The binder covered a stretch of β-sheet on the RNA chaperone Hfq from Paraburkholderia, along with neighboring loops and a short helix. This surface mixed exposed aromatic and aliphatic side chains with polar and charged groups.

Target sequence: MTALPDVQDDFLRILIKNKTAVNVFLVSGIRLSGQLAAFDQFAVLLGSDSGSQLVFKHAISTVLPVNGRAQASEPTEVPVSGGKPNHVRGRVR

Starting minibinder, 87 residues: SEIEEEIKRLAVIASQGNLSHKEMKDIMEKIALLYKELAKRDGKIAEKTEFDIKKLEEVLKNASDSNKKVIKLLLSFDKMMLKYIKQ

Modelled complex:
């Protein structure tokens, strides 16, 4: 169920305010990574190490926060879902 | 709809960060014309676009150089959208 447009804007505002690293998945399957810097009703601005780019909302399938894992370090933190099938999902975060 | 599917197709092409400035301007114009067809009878889109322009101009003041270029590009798109909707 898709949230109302105003609720999605609130989600994006929080990601921008907190400088949260995100993955942006396009409807084509392409994954873009970076931090959201701005948006309007048509597009978001995604910044990354290689520069900034415009991503149109109609091209977006999903925007997900990255778990905050260190890229150069061992990934020892608890992932989004553990190895417990059918047990609990959100608890390990 | 056919219009929404074409917007989606063009949006994917425009959203991969691999177009030249000219290519980006050209595809954004096509996207804006398609959005105009969806937005023609919805005054809320025009009001929101006016609000977004003011907000983006404020964000632009403190933006990094790389972000400024893309914010200016989005401002250009919004201004073009507003022009098309008012026709």
């Amino acid at each position: 169920m898709t949230a109302l447009p105003d609720v999605q804007d609130d989600f994006l505002r929080i990601l921008i305010k907190n400088k949260t690293a995100v993955n942006v998945f396009l409807v084509s399957g392409i994954r873009l990574s970076g931090q959201l810097a701005a948006f309007d009703q048509f597009a978001v601005l995604l910044g990354s190490d290689s520069g900034s780019q415009l991503v149109f909302k109609h091209a977006i399938s999903t925007v997900l926060p990255v778990n905050g894992r260190a890229q150069a370090s061992e990934p020892t933190e608890v992932p989004v879902s553990g190895g417990k099938p059918n047990h609990v999902r959100g608890r390990v975060r | 709809s056919e219009i929404e599917e074409e917007i989606k197709r063009l949006a994917v092409i425009a959203s991969q960060g691999n177009l030249s400035h000219k290519e980006m301007k050209d595809i954004m114009e096509k996207i804006a014309l398609l959005y105009k067809e969806l937005a023609k009878r919805d005054g809320k889109i025009a009001e929101k676009t006016e609000f977004d322009i003011k907000k983006l101009e404020e964000v632009l003041k403190n933006a990094s150089d790389s972000n400024k270029k893309v914010i200016k590009l989005l401002l250009s798109f919004d201004k073009m959208m507003l022009k098309y909707i008012k026709q």

All structures and binding outcomes here were computed, and none was measured. Each mutant was compared with the parent sequence, meaning the best design up to that point. Replaced residues always belong to the binder, and the residues they touch belong to the target.

The first mutant combined K48N and T49Q in helix 3, where Lys48 rested against target Gln41 and Thr49 hydrogen-bonded to it. The predicted effect was neutral for binding, and neither replacement was kept. Asn48 only grazed Gln41, while Gln49 preserved the hydrogen bond and reached Phe42, so a small loss may have offset a small gain.

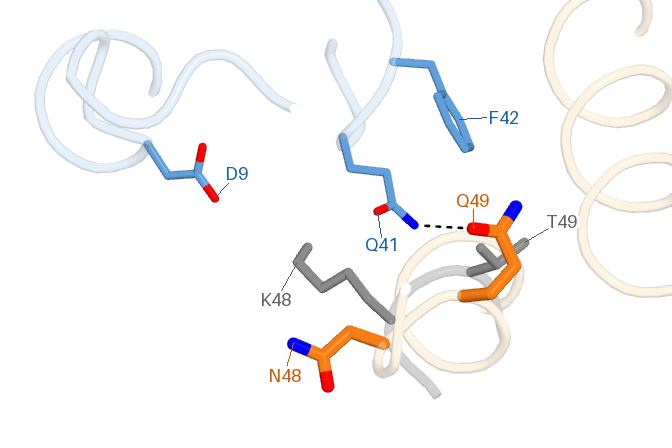
T49Q and K48N beside target Gln41 and Phe42, with old side chains in gray, new ones in orange and target residues in blue. Throughout, dashed lines are the polar contacts of just the one model drawn; only those that persist from model to model count as bonds in the text.

E4Y and Y35F both lay near target His58. Glu4 had scarcely reached it, whereas Tyr35 hydrogen-bonded to it and packed against both it and Phe42. Placed in the parent sequence, the pair shifted predicted binding favorably and was carried forward. Tyr4 now lay against His58, and Phe35 kept its packing without the hydrogen bond. Fuller enclosure of the histidine may have helped, though neither replacement was tested alone.

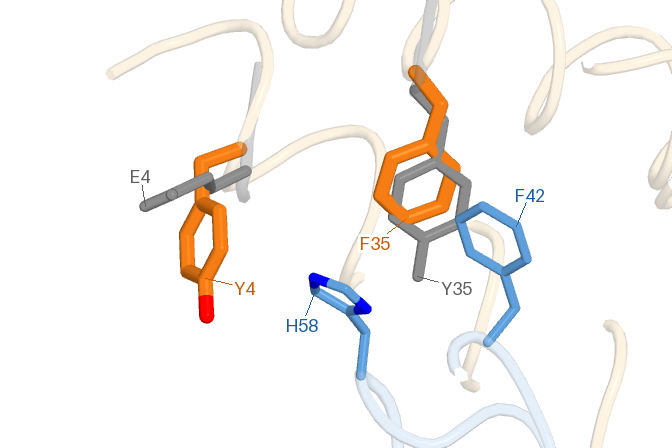
Y35F and E4Y beside target Phe42 and His58.

Next came S15W, I31W and D52H. Ser15 had touched target Val55 and hydrogen-bonded to Gln53 and the Phe56 backbone. Ile31 lay on Phe56, and Asp52 bonded to the Gln41 backbone beside Asp40. With these replacements, the modelled complex seemed far more loosely bound, and they were dropped. No reliable binding arrangement emerged. Tryptophan may have been too bulky for the serine's site, but the cause was not isolated.

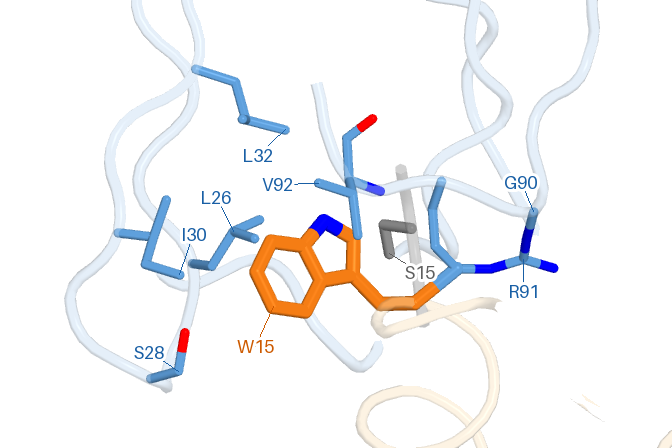
S15W among target Leu26, Ser28, Ile30 and Leu32.

D52Y replaced the same aspartate, this time with L73V and L74V. Leu73 had brushed target Leu54, while Leu74 contacted Asp40, Ala43 and Leu54. Had these been adopted, the target was expected to be held much more weakly. Tyr52 gained a hydrogen bond to Asp9 but lost the one to Gln41, and Val74 reached only Leu54. Either loss could have mattered.

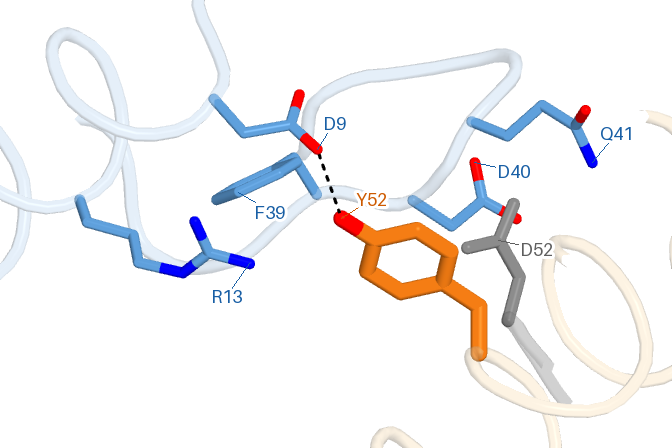
D52Y near target Asp9, Phe39, Asp40 and Gln41.

N67D and V70Q lay in helix 4. Asn67 had touched target Leu45 and bonded to Ser52, and Val70 covered Leu45 and Ser52 through Leu54. The prediction was no change in affinity, so the parent sequence stood. Both new side chains kept their predecessors' partners, suggesting that this patch accepted more polar groups.

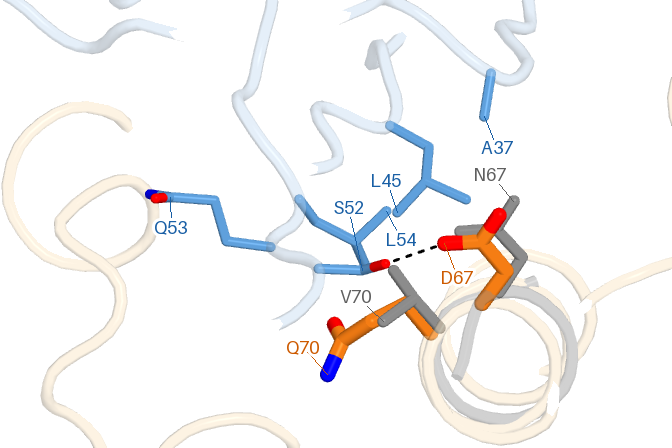
V70Q and N67D beside target Leu45, Ser52, Gln53 and Leu54.

Another mutant carried K8R, K55M and M81V. Lys8 had rested on target Val27, Lys55 sat near Arg13, and Met81 touched Phe42. The computed effect was favorable for binding, and all three entered the parent sequence. Arg8 and Val81 kept the old partners, while Met55 settled against Asp40. Removing a positive charge near Arg13 plausibly relieved repulsion, although the credit belonged to the set.

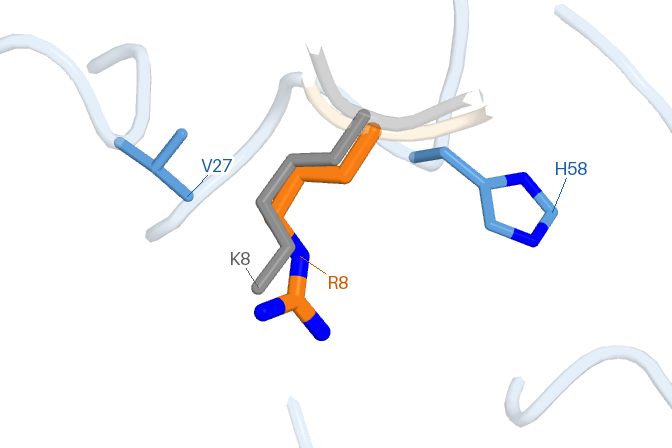
K8R near target Val27 and His58.

S15P, D42L and D52E altered the backbone-binding Ser15 and Asp52, plus loop residue Asp42, which touched target Met1. In the parent sequence they shifted predicted binding very unfavorably and were discarded. The binder could not be placed with confidence. Proline lacks both an amide hydrogen and serine's hydroxyl, so it may have disturbed helix 1 and its attachment.

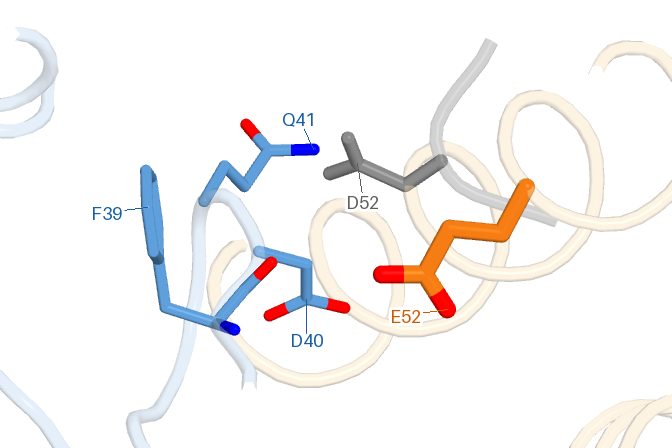
D52E, laid onto the parent's pose, beside target Phe39, Asp40 and Gln41.

M28Q and K68R changed Met28, which lay on target Phe56, and Lys68, which had no lasting contact. With them, the modelled complex seemed much looser, and neither was retained. Gln28 still met Phe56, but binder Ser15 lost its bond to that residue's backbone. A polar amide probably suited the aromatic surface less well than methionine did.

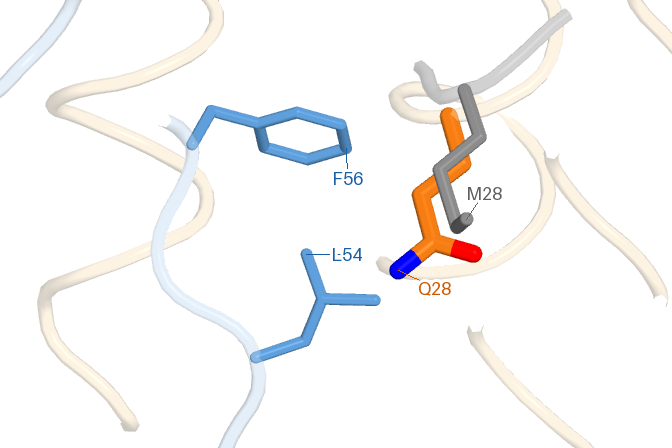
M28Q beside target Leu54 and Phe56.

D52S, M55L and L74V each replaced a residue touching target Asp40. Had they been adopted, the predicted hold on the target would have been far weaker. Ser52 kept the bond to the Gln41 backbone, but Leu55 merely brushed Phe39 and Val74 again reached only Leu54. Thinner packing around Asp40 seemed to outweigh any relief from removing a nearby negative charge.

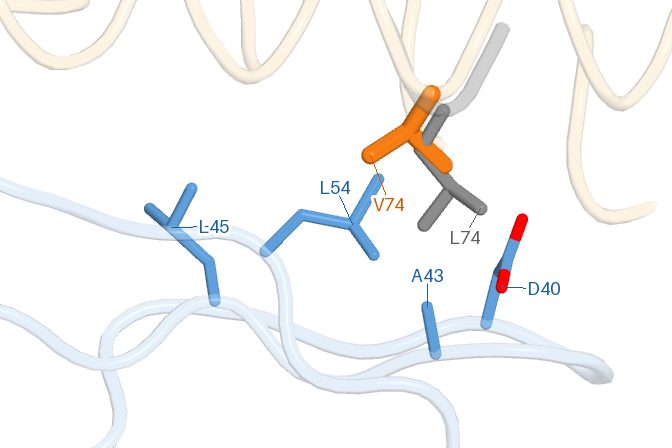
L74V near target Asp40, Ala43, Leu45 and Leu54.

Y4D, N67D and L74N followed. Tyr4 had packed against target His58, Asn67 bonded to Ser52, and Leu74 spanned Asp40, Ala43, Leu45 and Leu54. The predicted outcome was unchanged affinity, and the parent sequence remained. Asp4 hydrogen-bonded to His58, Asp67 kept Ser52, and Asn74 bonded to Asp40 while still touching both leucines. New polar bonds may have compensated for lost hydrophobic contact.

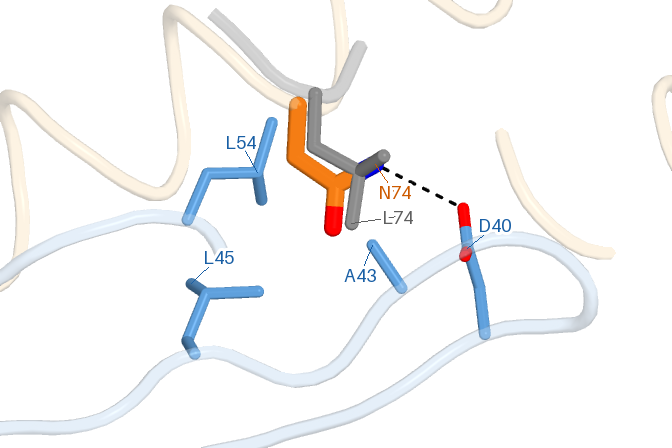
L74N near target Asp40, Ala43, Leu45 and Leu54.

M28Q was then paired with V70Q, changing the methionine on target Phe56 and the valine over Leu45 and Ser52 through Leu54. The predicted effect was strongly unfavorable, and the pair was set aside. Gln28 stayed on Phe56, while Gln70 bonded to Ser52 but left Gln53 and Leu54. Since V70Q had been tolerated earlier, M28Q was the likelier cause.

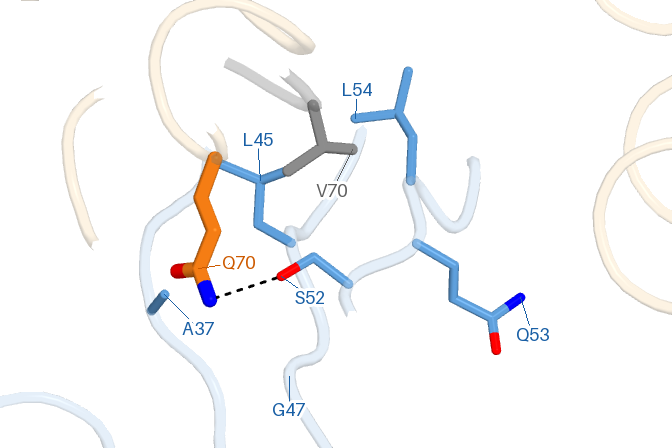
V70Q beside target Leu45, Ser52, Gln53 and Leu54.

In the mutant with R8K, A11L and N67H, Arg8 had touched target Val27, Asn67 bonded to Ser52, and Ala11 nestled among Phe56, His58 and Ala59. These replacements shifted computed binding sharply for the worse and were not kept. No dependable pose was found. Lysine had already been accommodated at position 8, and crowding by Leu11 was a plausible explanation, though His67 could not be excluded.

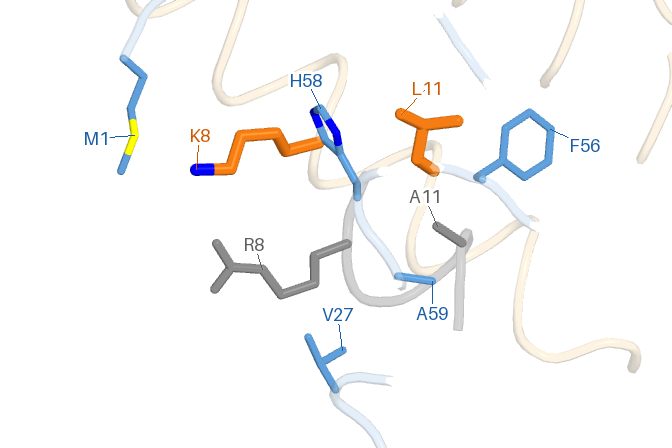
A11L and R8K near target Val27, Phe56, His58 and Ala59.

I31M and N67D changed the isoleucine on target Phe56 and the asparagine bonded to Ser52. With them, the modelled complex seemed about as tightly bound, leaving the parent sequence in place. Both contacts survived, and methionine apparently supplied hydrophobic cover much as isoleucine had.

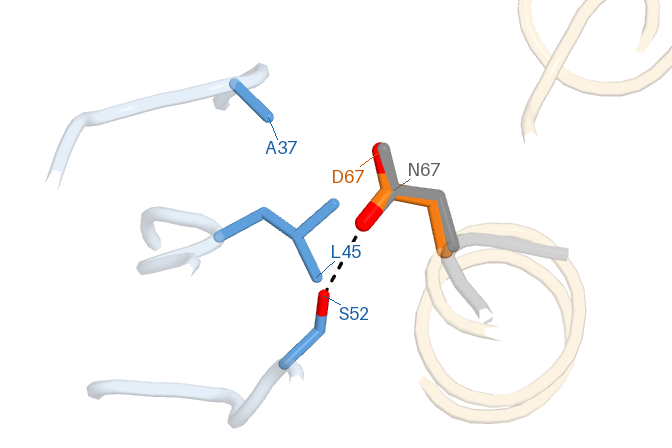
N67D near target Leu45 and Ser52, with the old binder laid onto the new pose.

V70Q appeared again with S76I. Val70 lay across the target's sheet, while Ser76 had no stable partner. Had both been adopted, the target was expected to be held about equally tightly. Gln70 traded packing against Leu54 for a bond to its backbone, perhaps an even exchange, and Ile76 made no lasting contact.

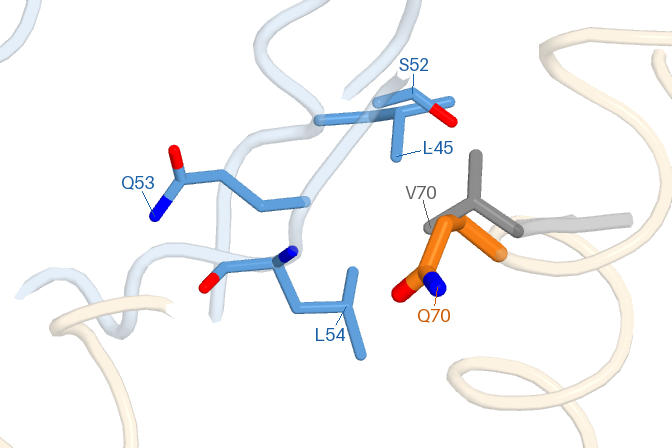
V70Q with target Leu45, Ser52, Gln53 and Leu54.

F35M, I45F and F77Q came together. Phe35 had bridged target Phe42 and His58, Ile45 made a backbone hydrogen bond to Gln41, and Phe77 bridged Phe42 and Phe56. The prediction was a large loss of affinity, and the mutant was dropped. Met35 kept its partners and Phe45 leaned on Gln41 and Phe42, but Gln77 held neither ring. Losing that aromatic bridge probably contributed.

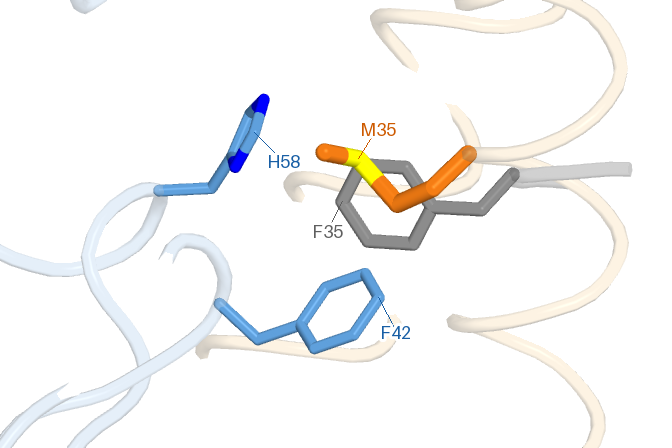
F35M beside target Phe42 and His58.

Q16T and D42M replaced Gln16, which lay against target Ile30, and Asp42, which touched Met1. The computed effect was highly unfavorable for binding, so neither was kept. Thr16 still met Ile30, while Met42 had no steady partner. These modest contact changes did not explain so large a loss.

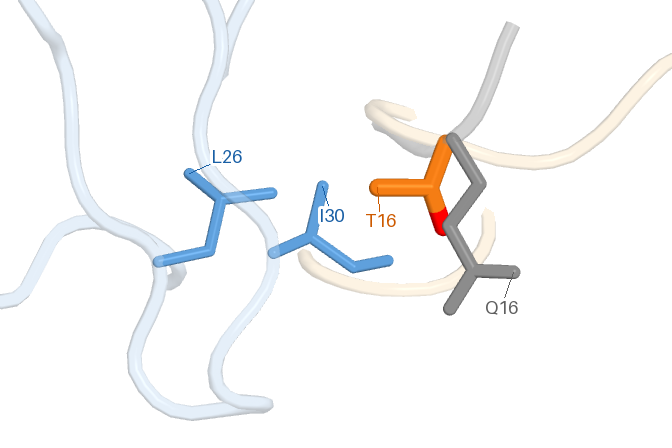
Q16T near target Leu26 and Ile30, with the old binder laid onto the new pose.

Y4F, R41H and F77W involved Tyr4 on target His58, Arg41 with no regular contact, and Phe77 on Phe42 and Phe56. Placed in the parent sequence, they shifted predicted binding unfavorably and were rejected. Phe4 hardly reached His58. Trp77 kept both partners, but binder Leu73, Leu74 and Val81 each lost some packing, suggesting that the larger ring displaced helix 4.

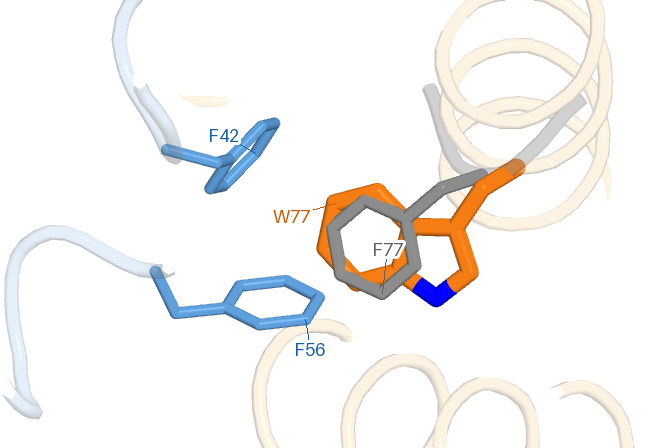
F77W beside target Phe42 and Phe56.

A11M, F35Y and D42W changed the alanine among target Phe56, His58 and Ala59, the phenylalanine on Phe42 and His58, and the aspartate by Met1. The modelled complex seemed far more loosely bound, and the set was discarded. Met11 lost Ala59, binder Tyr35 and Ile7 lost His58, and Trp42 found no stable partner. Extra bulk at position 11 may have pushed the target's short helix away.

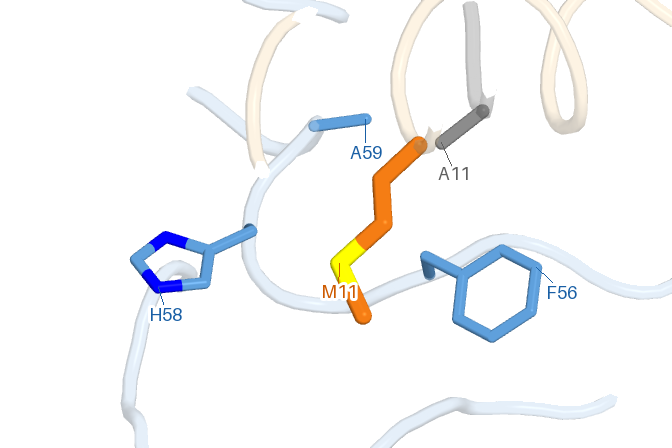
A11M among target Phe56, His58 and Ala59.

S15V, I45F and L74R replaced the serine bonded to the target's Phe56 backbone, the isoleucine by Gln41, and the leucine spanning Asp40, Ala43, Leu45 and Leu54. Had they been adopted, the predicted grip on the target would have been much weaker. No trustworthy pose resulted. Valine's lack of a hydroxyl and the burial of a long, charged arginine were both possible causes.

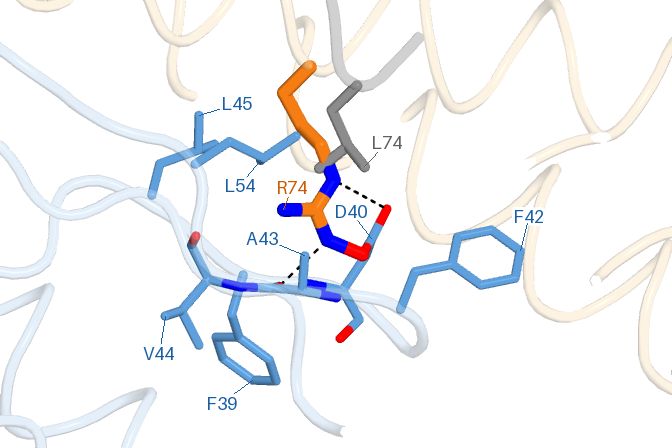
L74R near target Asp40, Phe42, Ala43, Leu45 and Leu54.

The best design overall carried E4Y, K8R, Y35F, K55M and M81V. It was predicted to bind better than the starting minibinder, with a confidently modelled interface.

Final sequence: SEIYEEIRRLAVIASQGNLSHKEMKDIMEKIALLFKELAKRDGKIAEKTEFDIKMLEEVLKNASDSNKKVIKLLLSFDKMVLKYIKQ

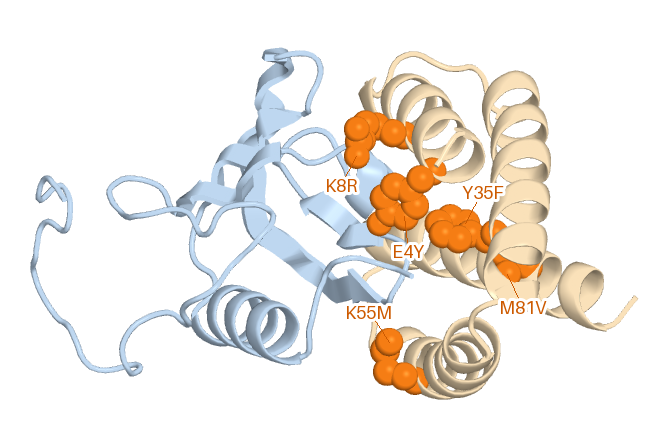
The whole final complex, with the target pale blue, the binder pale orange and side chains that differ from the start as orange spheres.

The predictions favored hydrophobic cover over target Phe42, Phe56 and His58, supplied by binder Tyr4, Met28, Phe35, Phe77 and isoleucine or methionine at position 31. They favored small residues where helix 1 approached the target, namely Ala11 and the backbone-binding Ser15. Around target Asp40 they favored binder Asp52, an uncharged Met55, and a side chain at position 74 with leucine's reach, with asparagine also tolerated. Binder positions 48, 49, 67 and 70 accepted polar alternatives without predicted gain.

Because replacements always came in groups, the warnings remained inferences. The predictions disfavored mutants that enlarged binder position 11, put glutamine at 28 or 77, shortened 74 to valine, or replaced Ser15, Asp42 or Asp52.